# Sequence variants of a minibinder against a Barstar family protein

The target was a Barstar family protein from Alphaproteobacteria: MATEYILDGTRITSLETFYDEISRVVIPGHQWGRNLDALNDILRGGFGTPDEGFTIRWTHSAASKEKLSYSETARQLEARLERCHPSNRENVLQKLADARAHVGPTVFDWLDEIISDHGPNGIQRVSNVRLLLE

The starting binder had 93 residues: SEQEEEKKELKKEVKENYDPKELLEALKKTFNDPDYKVDNEEAIEIIFNILKKEGVEKEVIKFILNQFQIEMRGKGKVTEKQIIEAIEKIILN

Predicted complex (target, then binder):
């Protein structure tokens, strides 16, 4: 029997509210860095989740996908542009232009890829995390 | 361990197919201020782009970056010196 954490996709309207739901549902009572690198650390374990692995059931994920699409992606990239390493600025500008043109990966895609990398087909599969998009 | 075997295979593949000292020098051109602090997320992106430009296969880059993320776990921002030292450990030493 695998532990299941239910993320209600109707509550996820931005990257920040995704972080809020991780805090509330997956790691209640734990502090964390609230960024994409820190999300990997949570998925690797040590924040109260079962050592043998767990499942994230993302319900209403189509609603989340709509909210975490190109407008949200551009917002995240605009914020990054303000404080990025000088050598990375041109790369961030290109990604921002792509998001404004509605091409390339979205915030939803970033999260899906990160979580799925800890699943059976990912290079971090030892974490044994399953993602169910519903 | 499985992680130690993966590290050995990665170093072998990098040495057989690439010049790890040239890869490291390419990274040093960008990460050239040893005390400057960089977010891990951004460091990963920059490393990916540099190694891709140097002709490293995407899958090899992903393995290198997975090892980098493990090495930097819990550190938040890291110095450019720490970035170079970690990559050197992964692909050369």
């Amino acid at each position: 029997m695998a532990t299941e954490y239910i993320l209600d996709g109707t509550r996820i309207t931005s990257l920040e509210t995704f972080y809020d739901e991780i805090s509330r549902v997956v790691i209640p009572g734990h502090q964390w860095g609230r960024n994409l690198d820190a999300l990997n650390d949570i998925l690797r374990g040590g924040f109260g989740t079962p050592d043998e692995g767990f499942t994230i059931r993302w319900t209403h994920s189509a609603a989340s996908k709509e909210k975490l699409s190109y407008s949200e992606t551009a917002r995240q990239l605009e914020a990054r542009l303000e404080r990025c390493h000088p050598s990375n600025r041109e790369n961030v500008l290109q990604k921002l232009a792509d998001a404004r043109a509605h091409v390339g990966p979205t915030v939803f895609d970033w999260l899906d890829e990160i979580i799925s990398d800890h699943g059976p087909n990912g290079i971090q599969r030892v974490s044994n995390v399953r993602l169910l998009l519903e | 361990s499985e992680q130690e075997e993966e590290k050995k295979e990665l170093k072998k593949e990098v040495k057989e197919n690439y010049d790890p000292k040239e890869l490291l020098e390419a990274l040093k051109k960008t990460f050239n201020d040893p005390d400057y602090k960089v977010d891990n997320e951004e460091a990963i992106e920059i490393i990916f782009n540099i190694l891709k430009k140097e002709g490293v296969e995407k899958e090899v880059i992903k393995f290198i970056l997975n090892q980098f993320q493990i090495e930097m776990r819990g550190k938040g921002k890291v110095t450019e010196k720490q970035i170079i030292e970690a990559i050197e450990k992964i692909i050369l030493n």

The target site had an acidic patch at D37 and D41, neighbouring R44; a basic and polar stretch from R80 to K95; and a segment around I123. The binder faced it mainly with helices 3 and 4. All structures and outcomes here were predicted, and none was measured. Each mutant was compared with its parent, the best design up to that point.

## 1. N40F and E80K

Binder N40, in helix 3, hydrogen-bonded to target D37, and E80, in helix 5, to target H85. Compared with the parent, the pair produced much looser predicted binding. No reliable pose emerged, so either lost hydrogen bond could have mattered.

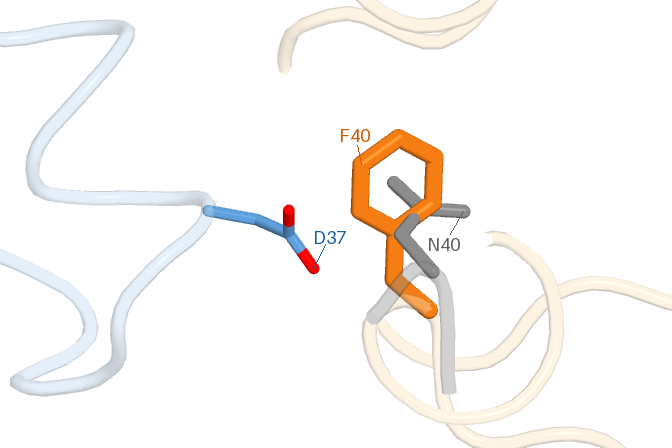
N40F beside target D37, with the old side chain gray, the new one orange and the target blue. In every panel, a dashed line is a polar contact in that particular model; a bond that most other predictions lack is treated as absent in the text.

## 2. E41F and E42D

In helix 3, E41 hydrogen-bonded to the backbone of target L36 and D37, while E42 engaged target C84, H85 and N88. The prediction classed this mutant as strongly affinity-reducing. It could not be placed with confidence, leaving the cause open.

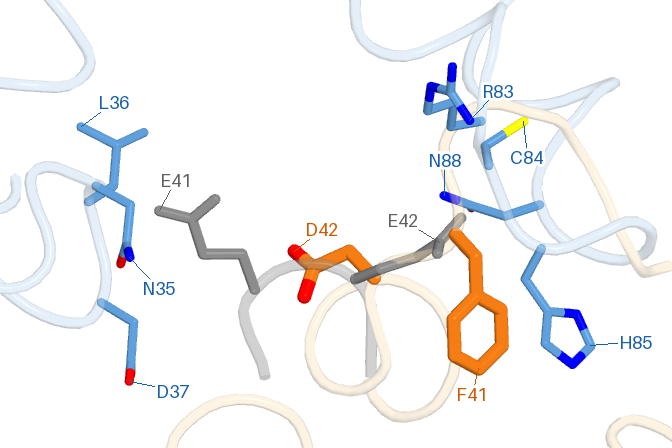
E41F and E42D laid onto the parent's pose, near target L36, D37, H85 and N88.

## 3. N40R and E42D

E42D, facing target H85 and N88, was now paired with a mutation of N40, the partner of target D37. Once both were made, the modelled interaction was greatly strengthened, and this became the parent. R40 formed a salt bridge with target D41, while D42 kept the glutamate's contacts and added a bridge to target R80. Matching charges probably helped, and E41F now looked the likelier culprit in mutant 2.

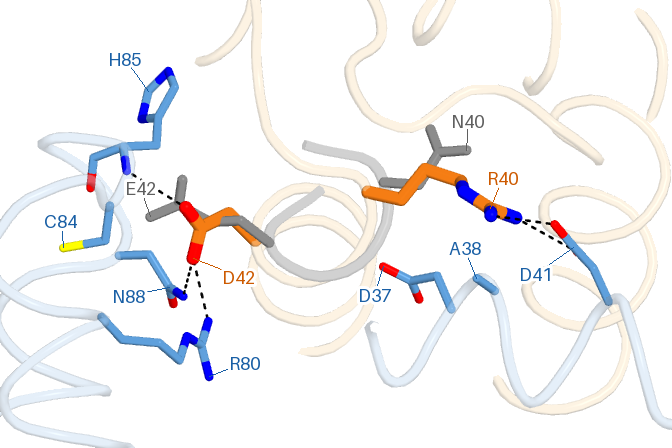
N40R and E42D with target D37, D41, R80, H85 and N88.

## 4. Y36L and I70Q

Loop residue Y36 rested on target H85, and I70, in helix 4, on target R44. The mutations gave looser predicted binding than the parent. Q70 still lay against R44, but L36 made no lasting contact, suggesting that the aromatic ring was the greater loss.

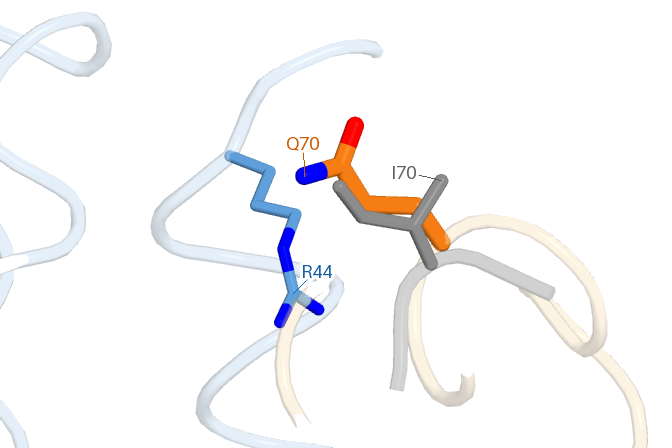
I70Q beside target R44.

## 5. R40V and E41S

Binder R40 and E41 formed salt bridges with target D41 and R80, respectively. The mutant was computed to be strongly affinity-reducing. V40 only grazed target D37, and S41 kept just a backbone hydrogen bond to it. Losing both bridges was the likely cost.

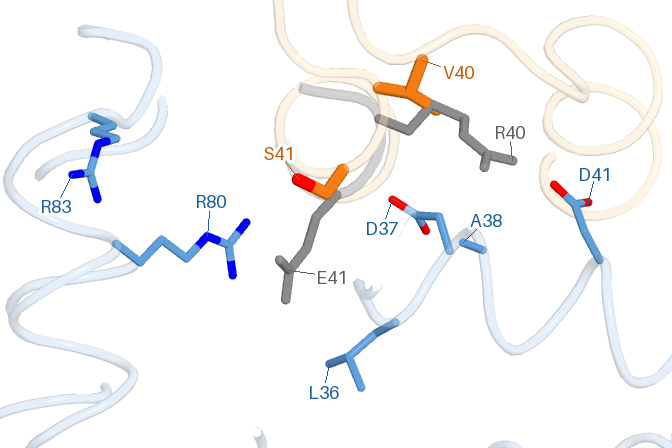
R40V and E41S with target D37, D41 and R80.

## 6. E41D and F63W

E41 paired with target R80, while F63, in helix 4, lay against target I123. With these mutations, the predicted interaction was severely undermined. W63 retained its contact, but the shorter aspartate lost the salt bridge and sat near target D37, where like charges may have repelled.

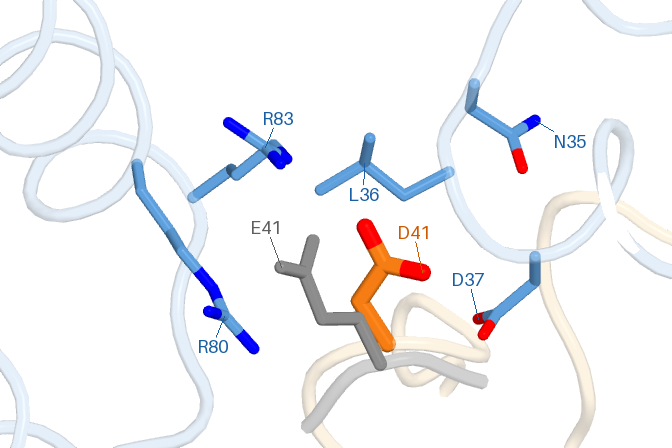
E41D with target D37, R80 and R83.

## 7. Q3Y and E45L

Q3, in helix 1, brushed target V126. E45, in helix 3, formed salt bridges with target R80 and K95 and hydrogen bonds with N88 and N91. Relative to the parent, modelled binding was looser. Y3 settled against target V126 and L45 against N88 and N91, but this packing apparently could not replace the carboxylate's polar bonds.

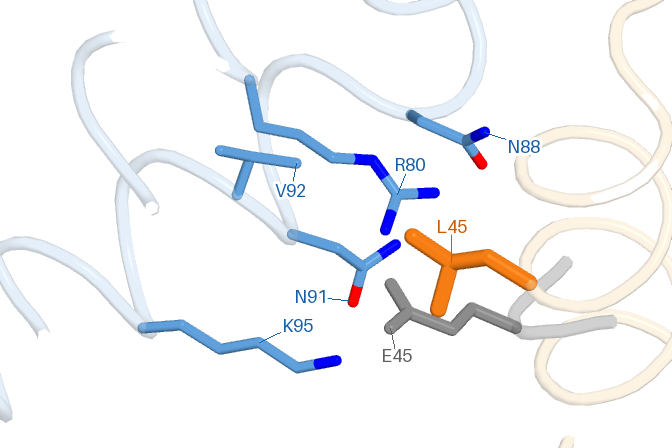
E45L with target R80, N88, N91 and K95.

## 8. E41H and N66A

E41 bridged to target R80; N66, in helix 4, hydrogen-bonded to target R44 and touched I123 and Q124. The mutant was classed as affinity-enhancing in the prediction and became the parent. H41 kept the backbone hydrogen bond to target D37, and A66 touched target Q124. The contacts did not explain the gain, although removing an acid near D37 may have helped.

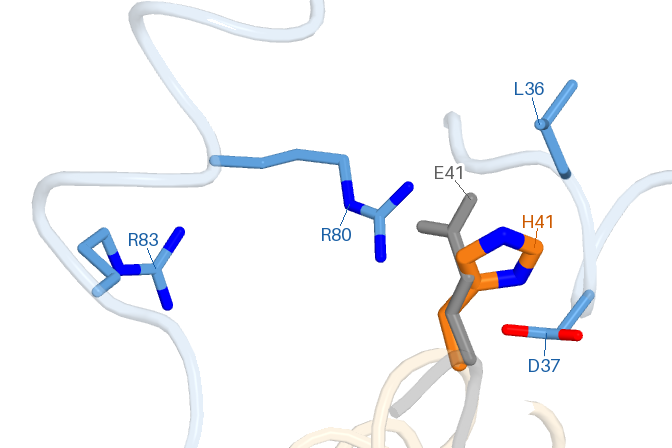
E41H with target L36, D37, R80 and R83.

## 9. I70W and R73H

I70 leaned on target R44, and loop residue R73, close to that same positive charge, hydrogen-bonded to the backbone of target D41 and G45. After both mutations, the predicted interaction was essentially preserved, and the parent stayed. W70 also reached target V126 and H73 hydrogen-bonded to target R44, but losses elsewhere, including binder Q69's bond to target D37, may have offset this.

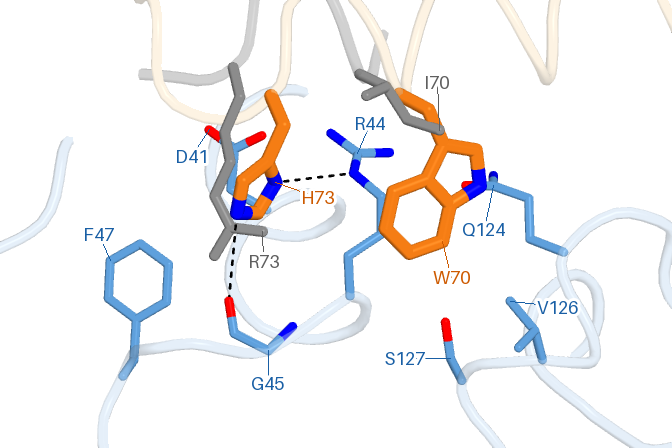
I70W and R73H with target D41, R44, G45 and V126.

## 10. Y36S and E45K

Y36 contacted target H85, and E45 paired with target R80 and K95. These mutations produced far looser computed binding than the parent. S36 had no stable contact, and K45 put a positive charge beside target R80. Lost packing and repulsion plausibly both contributed.

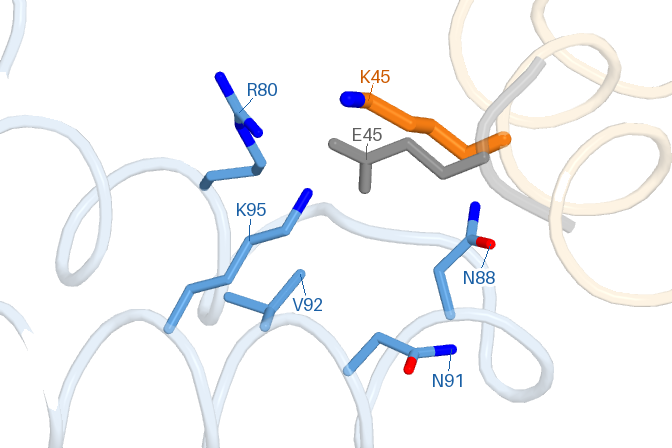
E45K with target R80, N88, N91 and K95.

## 11. R40K and E45R

R40 bridged to target D41, and E45 to target R80 and K95. The predicted effect was strongly affinity-reducing. There was no dependable pose, but since lysine conserved the charge at 40, the reversal at 45 was the likelier cause.

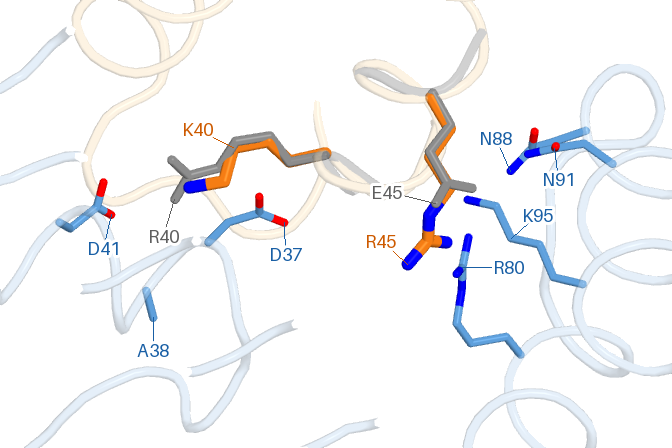
R40K and E45R laid onto the parent's pose, near target D41, R80 and K95.

## 12. D42N and E59K

D42 bridged to target R80 and hydrogen-bonded to N88 and the H85 backbone; E59, in helix 4, scarcely reached target I123. Once both were changed, the modelled interaction was badly undermined. The pose was uncertain. Position 42 may have needed its charge, though E59K also made the binder more positive.

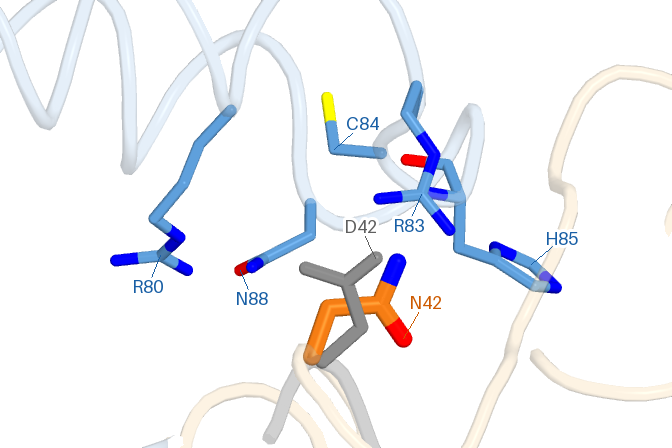
D42N laid onto the parent's pose, near target R80, H85 and N88.

## 13. N49L and F63E

N49, in helix 3, lightly touched target N88 and N91, and F63 rested on target I123. Together the mutations gave tighter predicted binding than the parent and were carried forward. L49 packed against target N91 and E63 stayed on I123, although binder D42 lost its bridge to target R80. Leucine's better packing was a plausible reason, but neither mutation was tested alone.

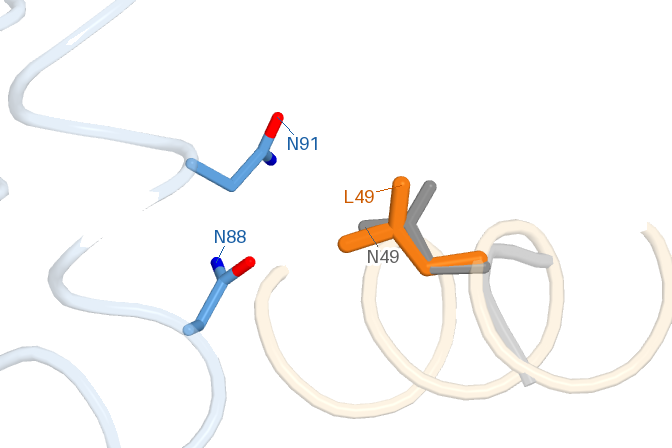
N49L with target N88 and N91.

## 14. E6Q and I70E

E6, in helix 1, skimmed target R125, while I70 lay on target R44. The mutant was classed as affinity-neutral in the prediction and was not kept. Q6 remained marginal, and E70 added a salt bridge to R44, perhaps repaying only the cost of stripping water from the charges.

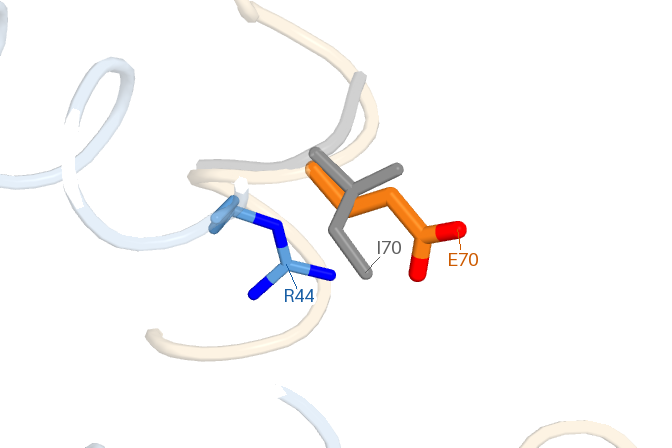
I70E beside target R44.

## 15. H41E and L49T

In this parent, H41 touched and hydrogen-bonded to target R80, and L49 contacted target N91. With both replaced, the computed interaction was greatly undermined. E41 gained salt bridges to target R80 and R83 but lay against acidic D37, while T49 hardly reached N91. Repulsion and lost packing may have outweighed the bridges.

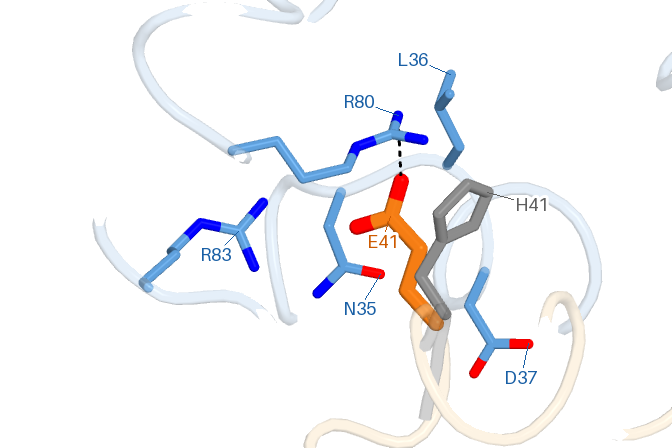
H41E with target D37, R80 and R83.

## 16. I44G and E45Q

I44, in helix 3, just grazed target D37, while E45 bridged to target R80 and K95. Predicted binding was much looser than the parent's. Q45 kept the hydrogen bond to target N88 but neither bridge, again pointing to charge. Glycine may also have destabilized the helix.

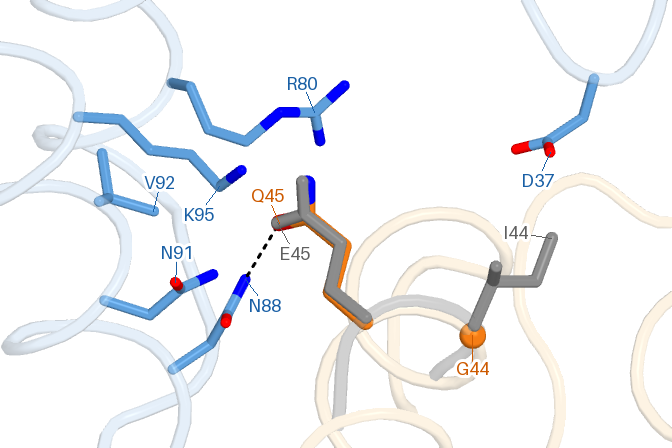
I44G and E45Q with target D37, R80, N88 and K95.

## 17. D42L and I46Y

D42 hydrogen-bonded to target N88 and the H85 backbone; I46, a turn along, nestled against target H85, S87 and N88. The mutant was modelled as strongly affinity-reducing. No trustworthy pose was found. Leucine's side chain could not supply those hydrogen bonds, and tyrosine may have been too bulky.

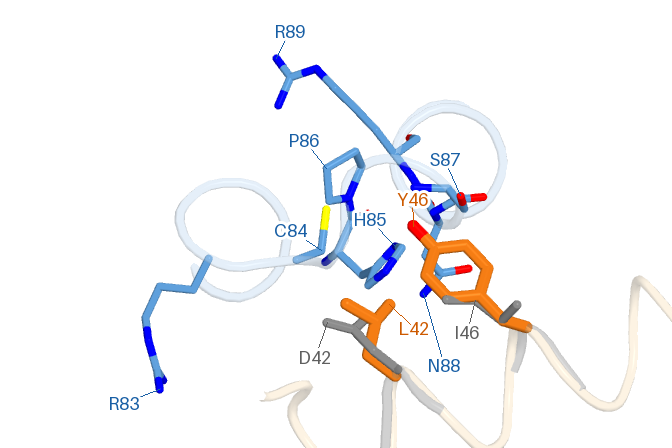
D42L and I46Y laid onto the parent's pose, near target C84, H85, S87 and N88.

## 18. V38I and I46R

V38, in strand 1, touched target H85, and I46 lay across target H85, S87 and N88. Once these mutations were made, the predicted interaction was sharply undermined. I38 kept its contact, whereas R46 hydrogen-bonded to N88 but left H85, suggesting that compact nonpolar packing suited this spot better.

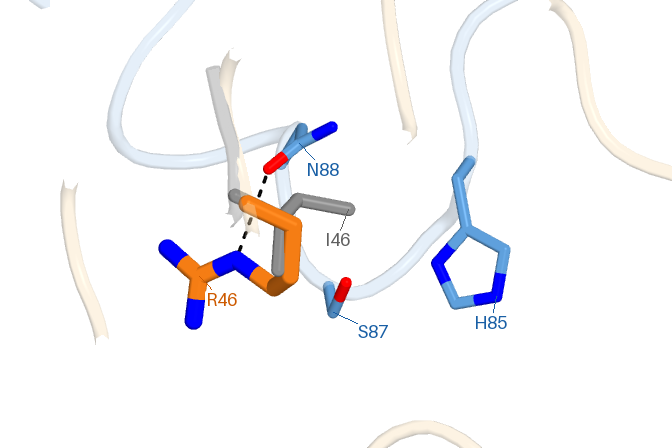
I46R with target H85, S87 and N88.

## The resulting design and its interface

The best design was mutant 13, carrying N40R, E41H, E42D, N49L, F63E and N66A, with far better predicted binding than the start: SEQEEEKKELKKEVKENYDPKELLEALKKTFNDPDYKVDRHDAIEIIFLILKKEGVEKEVIKEILAQFQIEMRGKGKVTEKQIIEAIEKIILN

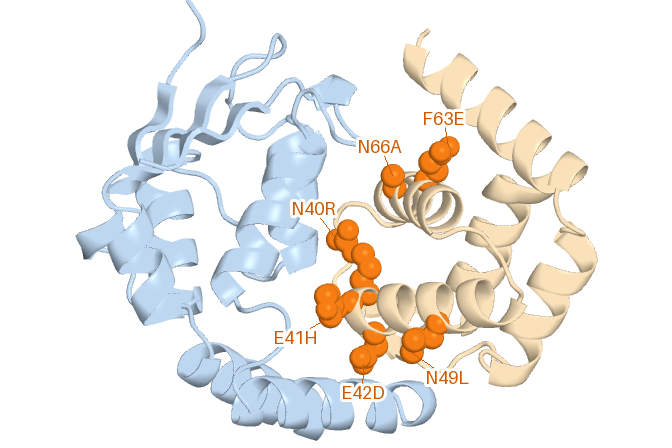
The final complex, with the target pale blue, the binder pale orange and side chains that differ from the start as orange spheres.

The predictions favored an interface carried by binder helix 3, with charges matched to the target: arginine at 40 for target D41, aspartate at 42 for the H85 backbone and N88, and glutamate at 45 for R80 and K95. They also favored histidine at 41, between target D37 and R80, and packing from tyrosine at 36 and isoleucine at 46 on target H85, and from leucine at 49 on target N91. Binder position 70 seemed more permissive, accepting tryptophan or glutamate.

Because mutations came in pairs, these individual preferences remained inferences. On that footing, the changes to avoid were neutralizing or reversing the charge at binder position 45, removing the carboxylate at 42, placing a hydrophobic residue at 40 or an acid or phenylalanine at 41, enlarging 46, and shrinking 36 or 49.